Client: Which surface of the target does the binder cover?

Consultant: The target is the C2 domain of mouse cytosolic phospholipase A2 delta. The 87-residue minibinder pairs its opening strand with target strands on either side, while its helices cover the neighbouring sheet and the target's N-terminal loop. Every structure and binding verdict here is computed, not measured.

Client: Here is the target: SPERLHGHPYQEEASVFCRLTVKILEARSLPRADLLSQADPYVTVQLPTASGMKFKTQTVTNSSHPVWNETFSFLIQSQVKNILELTIYDEDVITKDDICFKVSYDVSEILPGQLLQKTF

And the starting binder: GLTMNAIINEPFDENELVRQAERIGDPEILRLARLMLDVYDKERAVQGLPPTGSEKKTRRNRDRQVALVAELLDVKDELVAAIRAAQ

Computed backbone of the complex, before any changes:
Amino acid sequence: SPERLHGHPYQEEASVFCRLTVKILEARSLPRADLLSQADPYVTVQLPTASGMKFKTQTVTNSSHPVWNETFSFLIQSQVKNILELTIYDEDVITKDDICFKVSYDVSEILPGQLLQKTF
Amino acid sequence: GLTMNAIINEPFDENELVRQAERIGDPEILRLARLMLDVYDKERAVQGLPPTGSEKKTRRNRDRQVALVAELLDVKDELVAAIRAAQ
Repeated sequence: SPERLHGHPYQEEASVFCRLTVKILEARSLPRADLLSQADPYVTVQLPTASGMKFKTQTVTNSSHPVWNETFSFLIQSQVKNILELTIYDEDVITKDDICFKVSYDVSEILPGQLLQKTF
Repeated sequence: GLTMNAIINEPFDENELVRQAERIGDPEILRLARLMLDVYDKERAVQGLPPTGSEKKTRRNRDRQVALVAELLDVKDELVAAIRAAQ
């Protein structure tokens, strides 16, 4: 029998992995509520220890109470500090998008198997 | 505030599961281990894709990644159960 299960390339480095699934639901009553007045908000989702990509939700046009309900998944290493970075931007077609809200969250605080609902 | 749902699945070591599958040698356990590795490779390929200029294509890739993560975990759970039953 092959050591690599039929020549399949697999990770040579021993790593313990977890799957983090994040669903971005909505934004309401932000600390600076005026920042979403007539905004076109979207959320960027980053987890630099898992991926170099910046994920984003669709933009919800002209909404102070956006609802996205969009899901993102990451394969994370349990041995490193995994910080999830969430940023709400107000999309502008002509100028640079403005930041409305930004938060960082240490995902190691989530117990495996437990569904966490968190409002920042 | 900004509201999210999040869940972390139980930690697992894919290489250790493959080693256990190889030691046992049962055809079904080997099939599950191969499937787990195949799904993992597909998920890593989607995870590494660069952002596209198409919002539809970007969303489709994200939805596919979510589905692959779910499939990986289902296969891993089945493999773990099969290994335990064989020991």

Which ranks higher, that design or its I7L variant?

Consultant: Neither; their predicted binding is equivalent, so the start remains the running best. In the binder's strand, leucine keeps isoleucine's backbone hydrogen bond to target T21 and lies against the same G113, Q114 and L115.

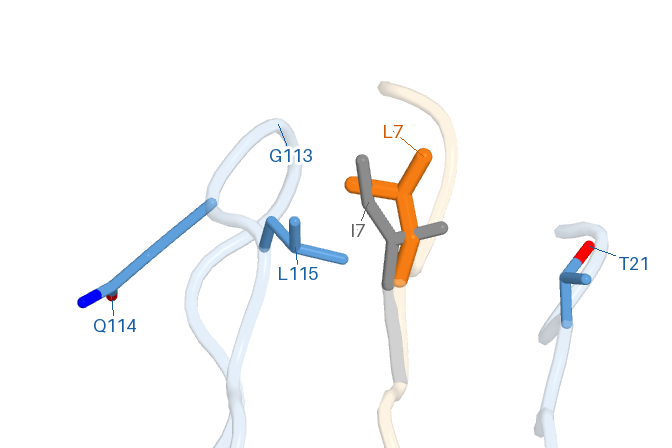
I7L beside target T21, G113, Q114 and L115, with the old side chain gray, the new one orange and target residues blue. Each close-up shows one of several predicted models, with close polar atoms joined by dashes; the text goes by what most predictions agree on, which may be fewer bonds.

Client: Is N9E better, worse or a tie?

Consultant: Better, by prediction, and it is carried forward. At the strand's end, both residues pair with the backbone of target R19 and rest against it. The contact type is unchanged, but a negative charge beside arginine plausibly helps.

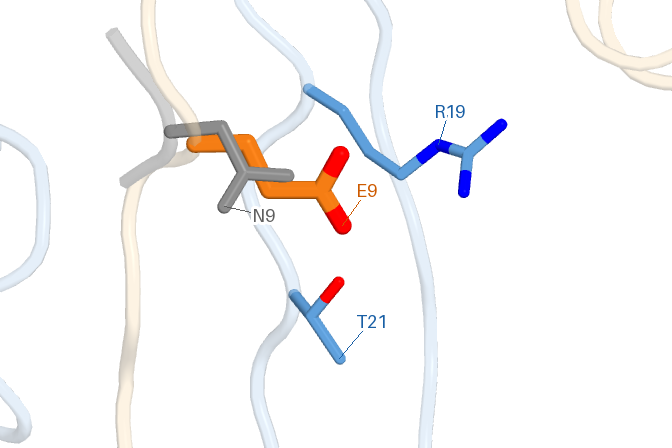
N9E with target R19 and T21.

Client: Does E43I bind worse than the running best?

Consultant: Yes, it is predicted to, so it is dropped. In helix 2, glutamate has no steady contact, whereas isoleucine reaches target L75. However, binder F12 loses L75, and binder D13 and E14 lose hydrogen bonds to target S15. Those losses may outweigh the gain.

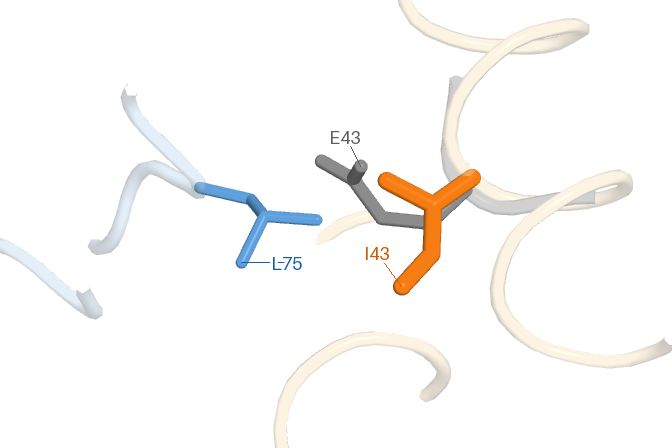
E43I with target L75, the old binder laid onto the new pose.

Client: Is binding preserved with D38G?

Consultant: No, predicted binding is reduced, and D38 stays. This helix 2 aspartate only grazes target H8, and glycine has no lasting contact. Binder F12, D13 and R34 also lose contacts, perhaps because flexible glycine loosens the helix.

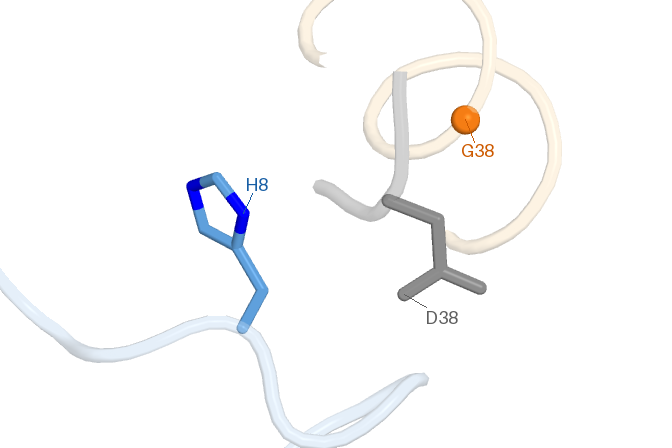
D38G with target H8.

Client: Does N15V increase binding, decrease it or leave it unchanged?

Consultant: It decreases modelled binding and is set aside. In helix 1, asparagine touches target Y10, Q11 and S15 and hydrogen-bonds to the Q11 backbone. Valine still meets Y10 and Q11, but its side chain cannot make that bond, a likely reason for the decline.

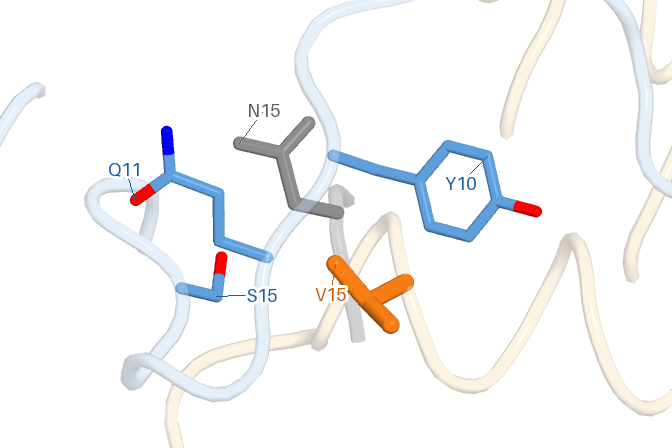
N15V with target Y10, Q11 and S15.

Client: Would the binder hold on more firmly with L73M?

Consultant: Yes, far more firmly in the prediction, and L73M joins N9E in the running best. Both helix 3 side chains lie against target R19; elsewhere, binder Q65 gains target M53 and binder R34 loses target L5. Flexible methionine may fit along the arginine better, though the contacts don't explain so large a gain.

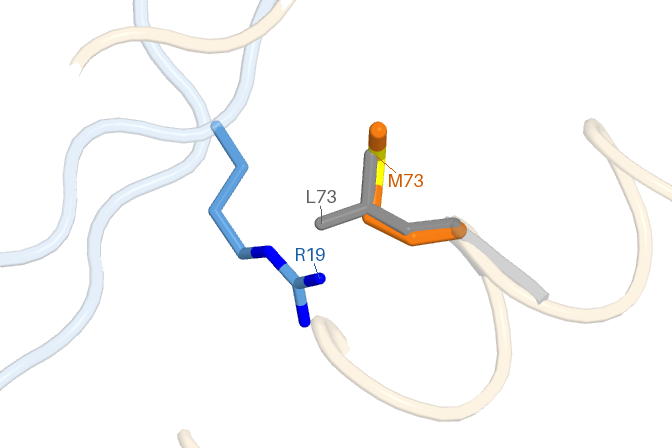
L73M with target R19, the old binder laid onto the new pose.

Client: How does E22D rank against that design?

Consultant: They look equivalent in predicted binding, so E22 stays. The helix 1 glutamate hydrogen-bonds to target Y10, while the shorter aspartate merely brushes target L5. That bond seems dispensable.

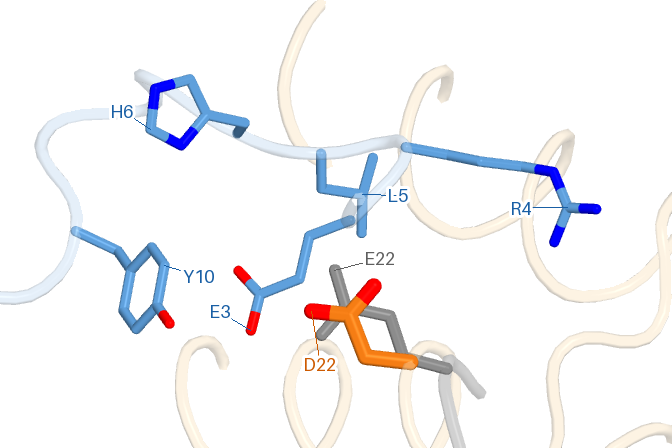
E22D with target E3, R4, L5, H6 and Y10.

Client: How would you tag R34F: better, worse or tie?

Consultant: A predicted tie, and it is not kept. In helix 2, arginine leans on target P2 and R4, and phenylalanine on L5 instead. Pairing hydrophobic side chains here brings no evident benefit.

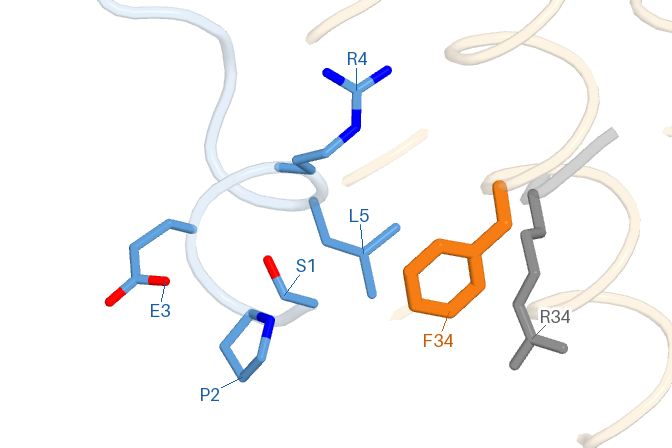
R34F with target S1, P2, E3, R4 and L5.

Client: Is D38V a weaker binder than the running best?

Consultant: No, it is computed to be equivalent, and D38 remains. Aspartate here forms a salt bridge with target R4, while valine has no steady partner. Since that loss is tolerated, glycine's earlier cost may reflect flexibility, although the background design differs too.

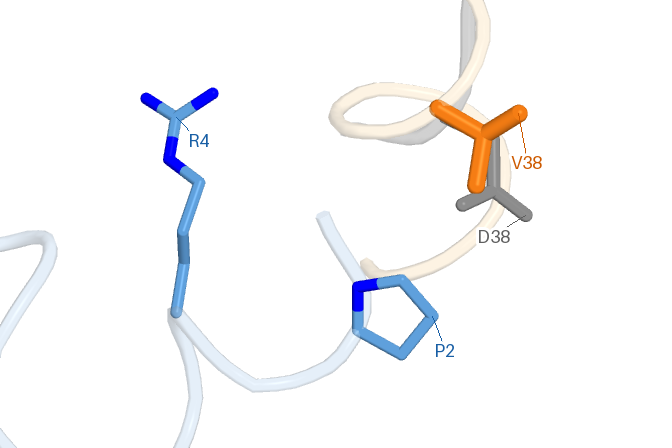
D38V with target P2 and R4.

Client: Does binding survive I7N?

Consultant: Yes, it is essentially preserved in the model, and the running best stands. Asparagine trades contact with target G113 and Q114 for L115 but keeps the backbone bond to T21. With leucine also tolerated, strand pairing appears to matter more here than the side chain.

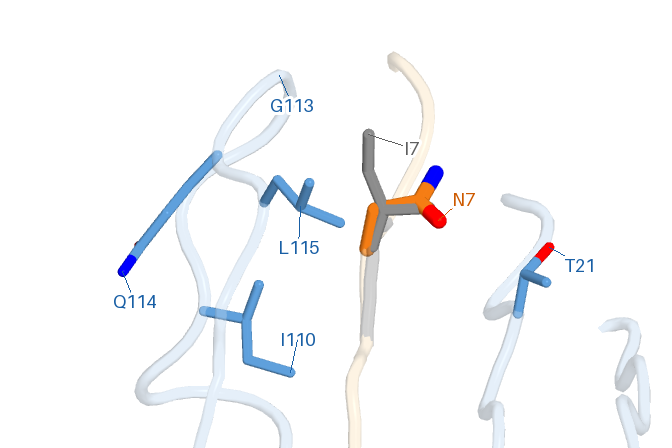
I7N with target T21, I110, G113, Q114 and L115.

Client: How would you classify the effect of R34E?

Consultant: Predicted binding is unchanged, so R34 stays. Glutamate touches target S1 and L5 in place of P2 and R4. Even charge reversal is tolerated, suggesting that this end of the target's loop is undemanding.

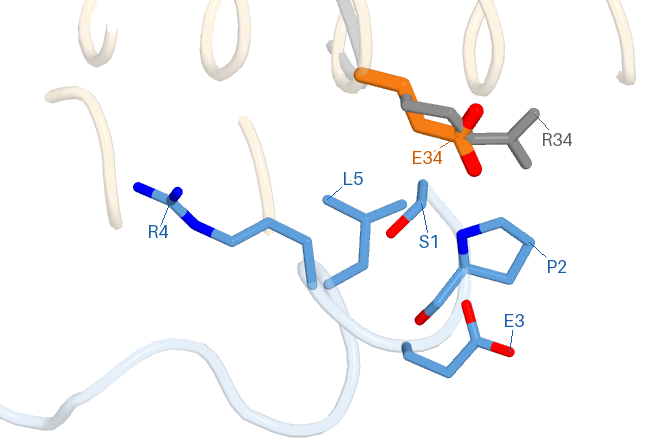
R34E with target S1, P2, E3, R4 and L5.

Client: Would E43V give a firmer hold?

Consultant: Yes, a firmer hold is predicted, and the edit is carried forward. Glutamate by now touches target L75, and valine offers that leucine a compact hydrophobic partner. Binder Q47 also gains hydrogen bonds to target S51 and L75. Valine may fit where the larger isoleucine disturbs its neighbours, but the E43I design lacks L73M, so size is not isolated.

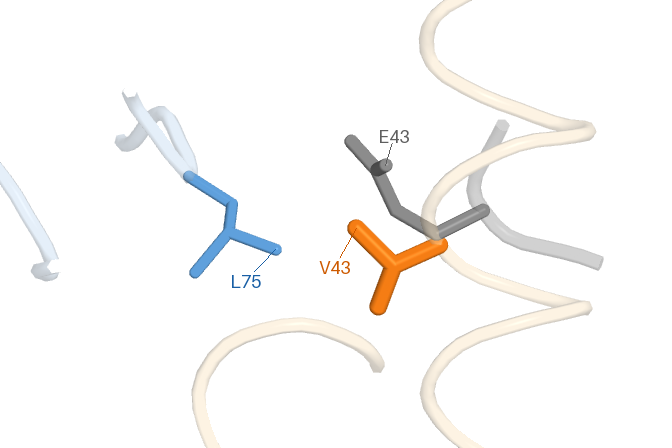
E43V with target L75.

Client: Which binds more strongly, V69W or the running best?

Consultant: The running best, by a wide predicted margin, so V69 stays. This helix 3 valine sits against target R19 and F74; tryptophan meets R19 and L75. Binder F12 loses its backbone bond to target F17, and binder I8 loses target V107. The bulky ring probably displaces the surrounding interface.

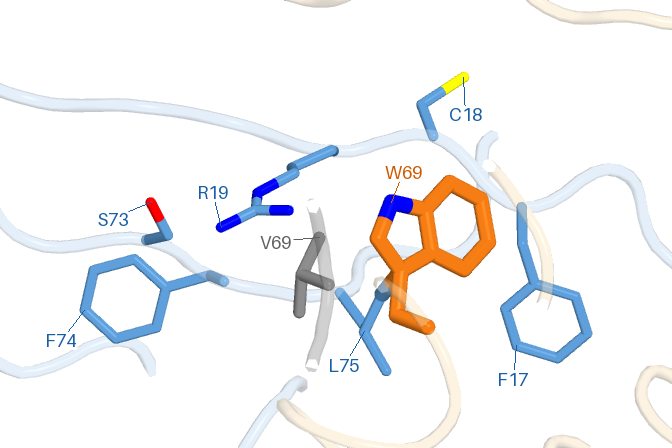
V69W with target F17, C18, R19, S73, F74 and L75.

Client: Better, worse or tie for I8T?

Consultant: A tie in the predictions, and I8 is retained. The strand isoleucine contacts target C18, L20, V107 and I110. Smaller, more polar threonine keeps C18, L20 and the backbone bond to G113. Both are beta-branched and suit strands, which may be enough.

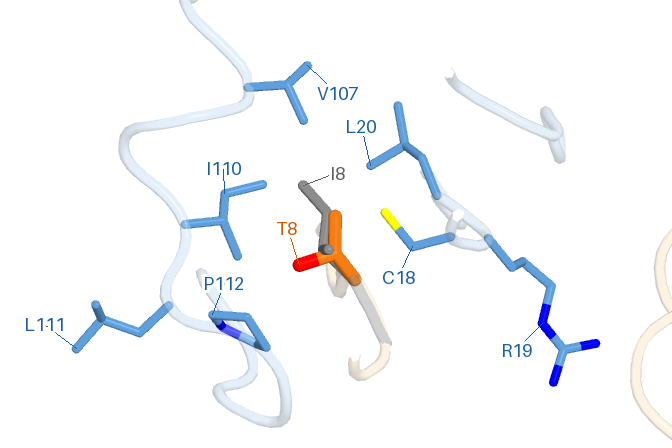
I8T with target C18, R19, L20, V107, I110, L111 and P112.

Client: Is D13L worse at binding?

Consultant: No, it is modelled as equivalent, and D13 stays. In the loop after the binder's strand, leucine gives up the hydrogen bond to target S15 but still touches V16. That bond alone appears not to be decisive.

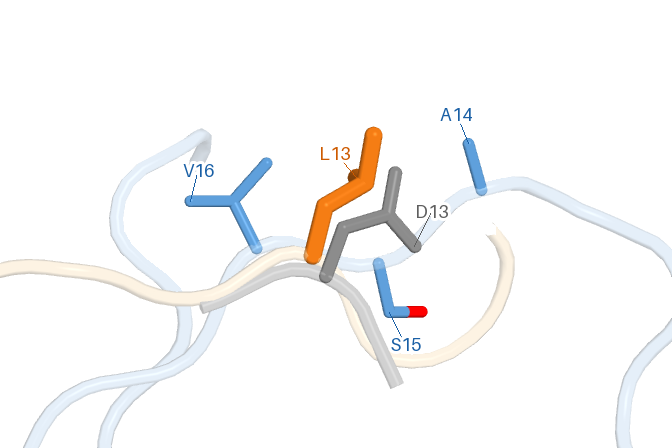
D13L with target A14, S15 and V16.

Client: Is binding maintained with N5V?

Consultant: Yes, it is expected to be about the same, and the edit is not adopted. Both strand residues pair with the backbone of target K23 and touch L25. Valine adds L115 and Q117 without apparent reward.

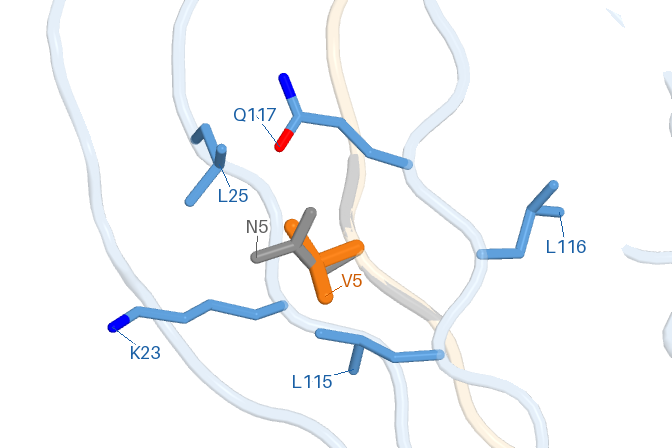
N5V with target K23, L25, L115, L116 and Q117.

Client: Which design is best overall?

Consultant: The one carrying N9E, E43V and L73M, predicted to bind far better than the start: GLTMNAIIEEPFDENELVRQAERIGDPEILRLARLMLDVYDKVRAVQGLPPTGSEKKTRRNRDRQVALVAELMDVKDELVAAIRAAQ

Its interface is modelled with confidence and includes a salt bridge from binder E9 to target R19.

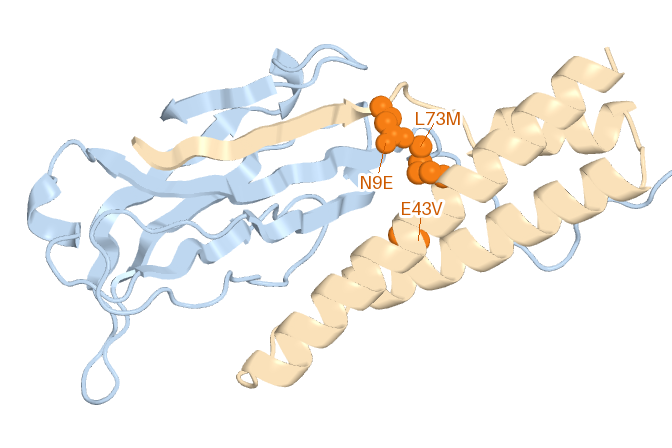
The whole final complex, target pale blue and binder pale orange, with the side chains changed by N9E, E43V and L73M as orange spheres.

Client: So what does this target want from a binder?

Consultant: The predictions favor a strand paired through its backbone along binder residues 1 to 9. Binder L2 and M4 sit among hydrophobic target residues, though no edit tests them. Around target R19, the preference is for glutamate at binder position 9, methionine at 73 and compact valine at 69. Valine at 43 suits target L75, and hydrogen-bonding asparagine is preferred to valine at 15.

Binder positions 5, 7, 8, 13, 22 and 34 tolerate the substitutions tried. The predictions argue most strongly against tryptophan's bulk at 69, and also against glycine in the helix at 38 and, at least without M73, isoleucine at 43.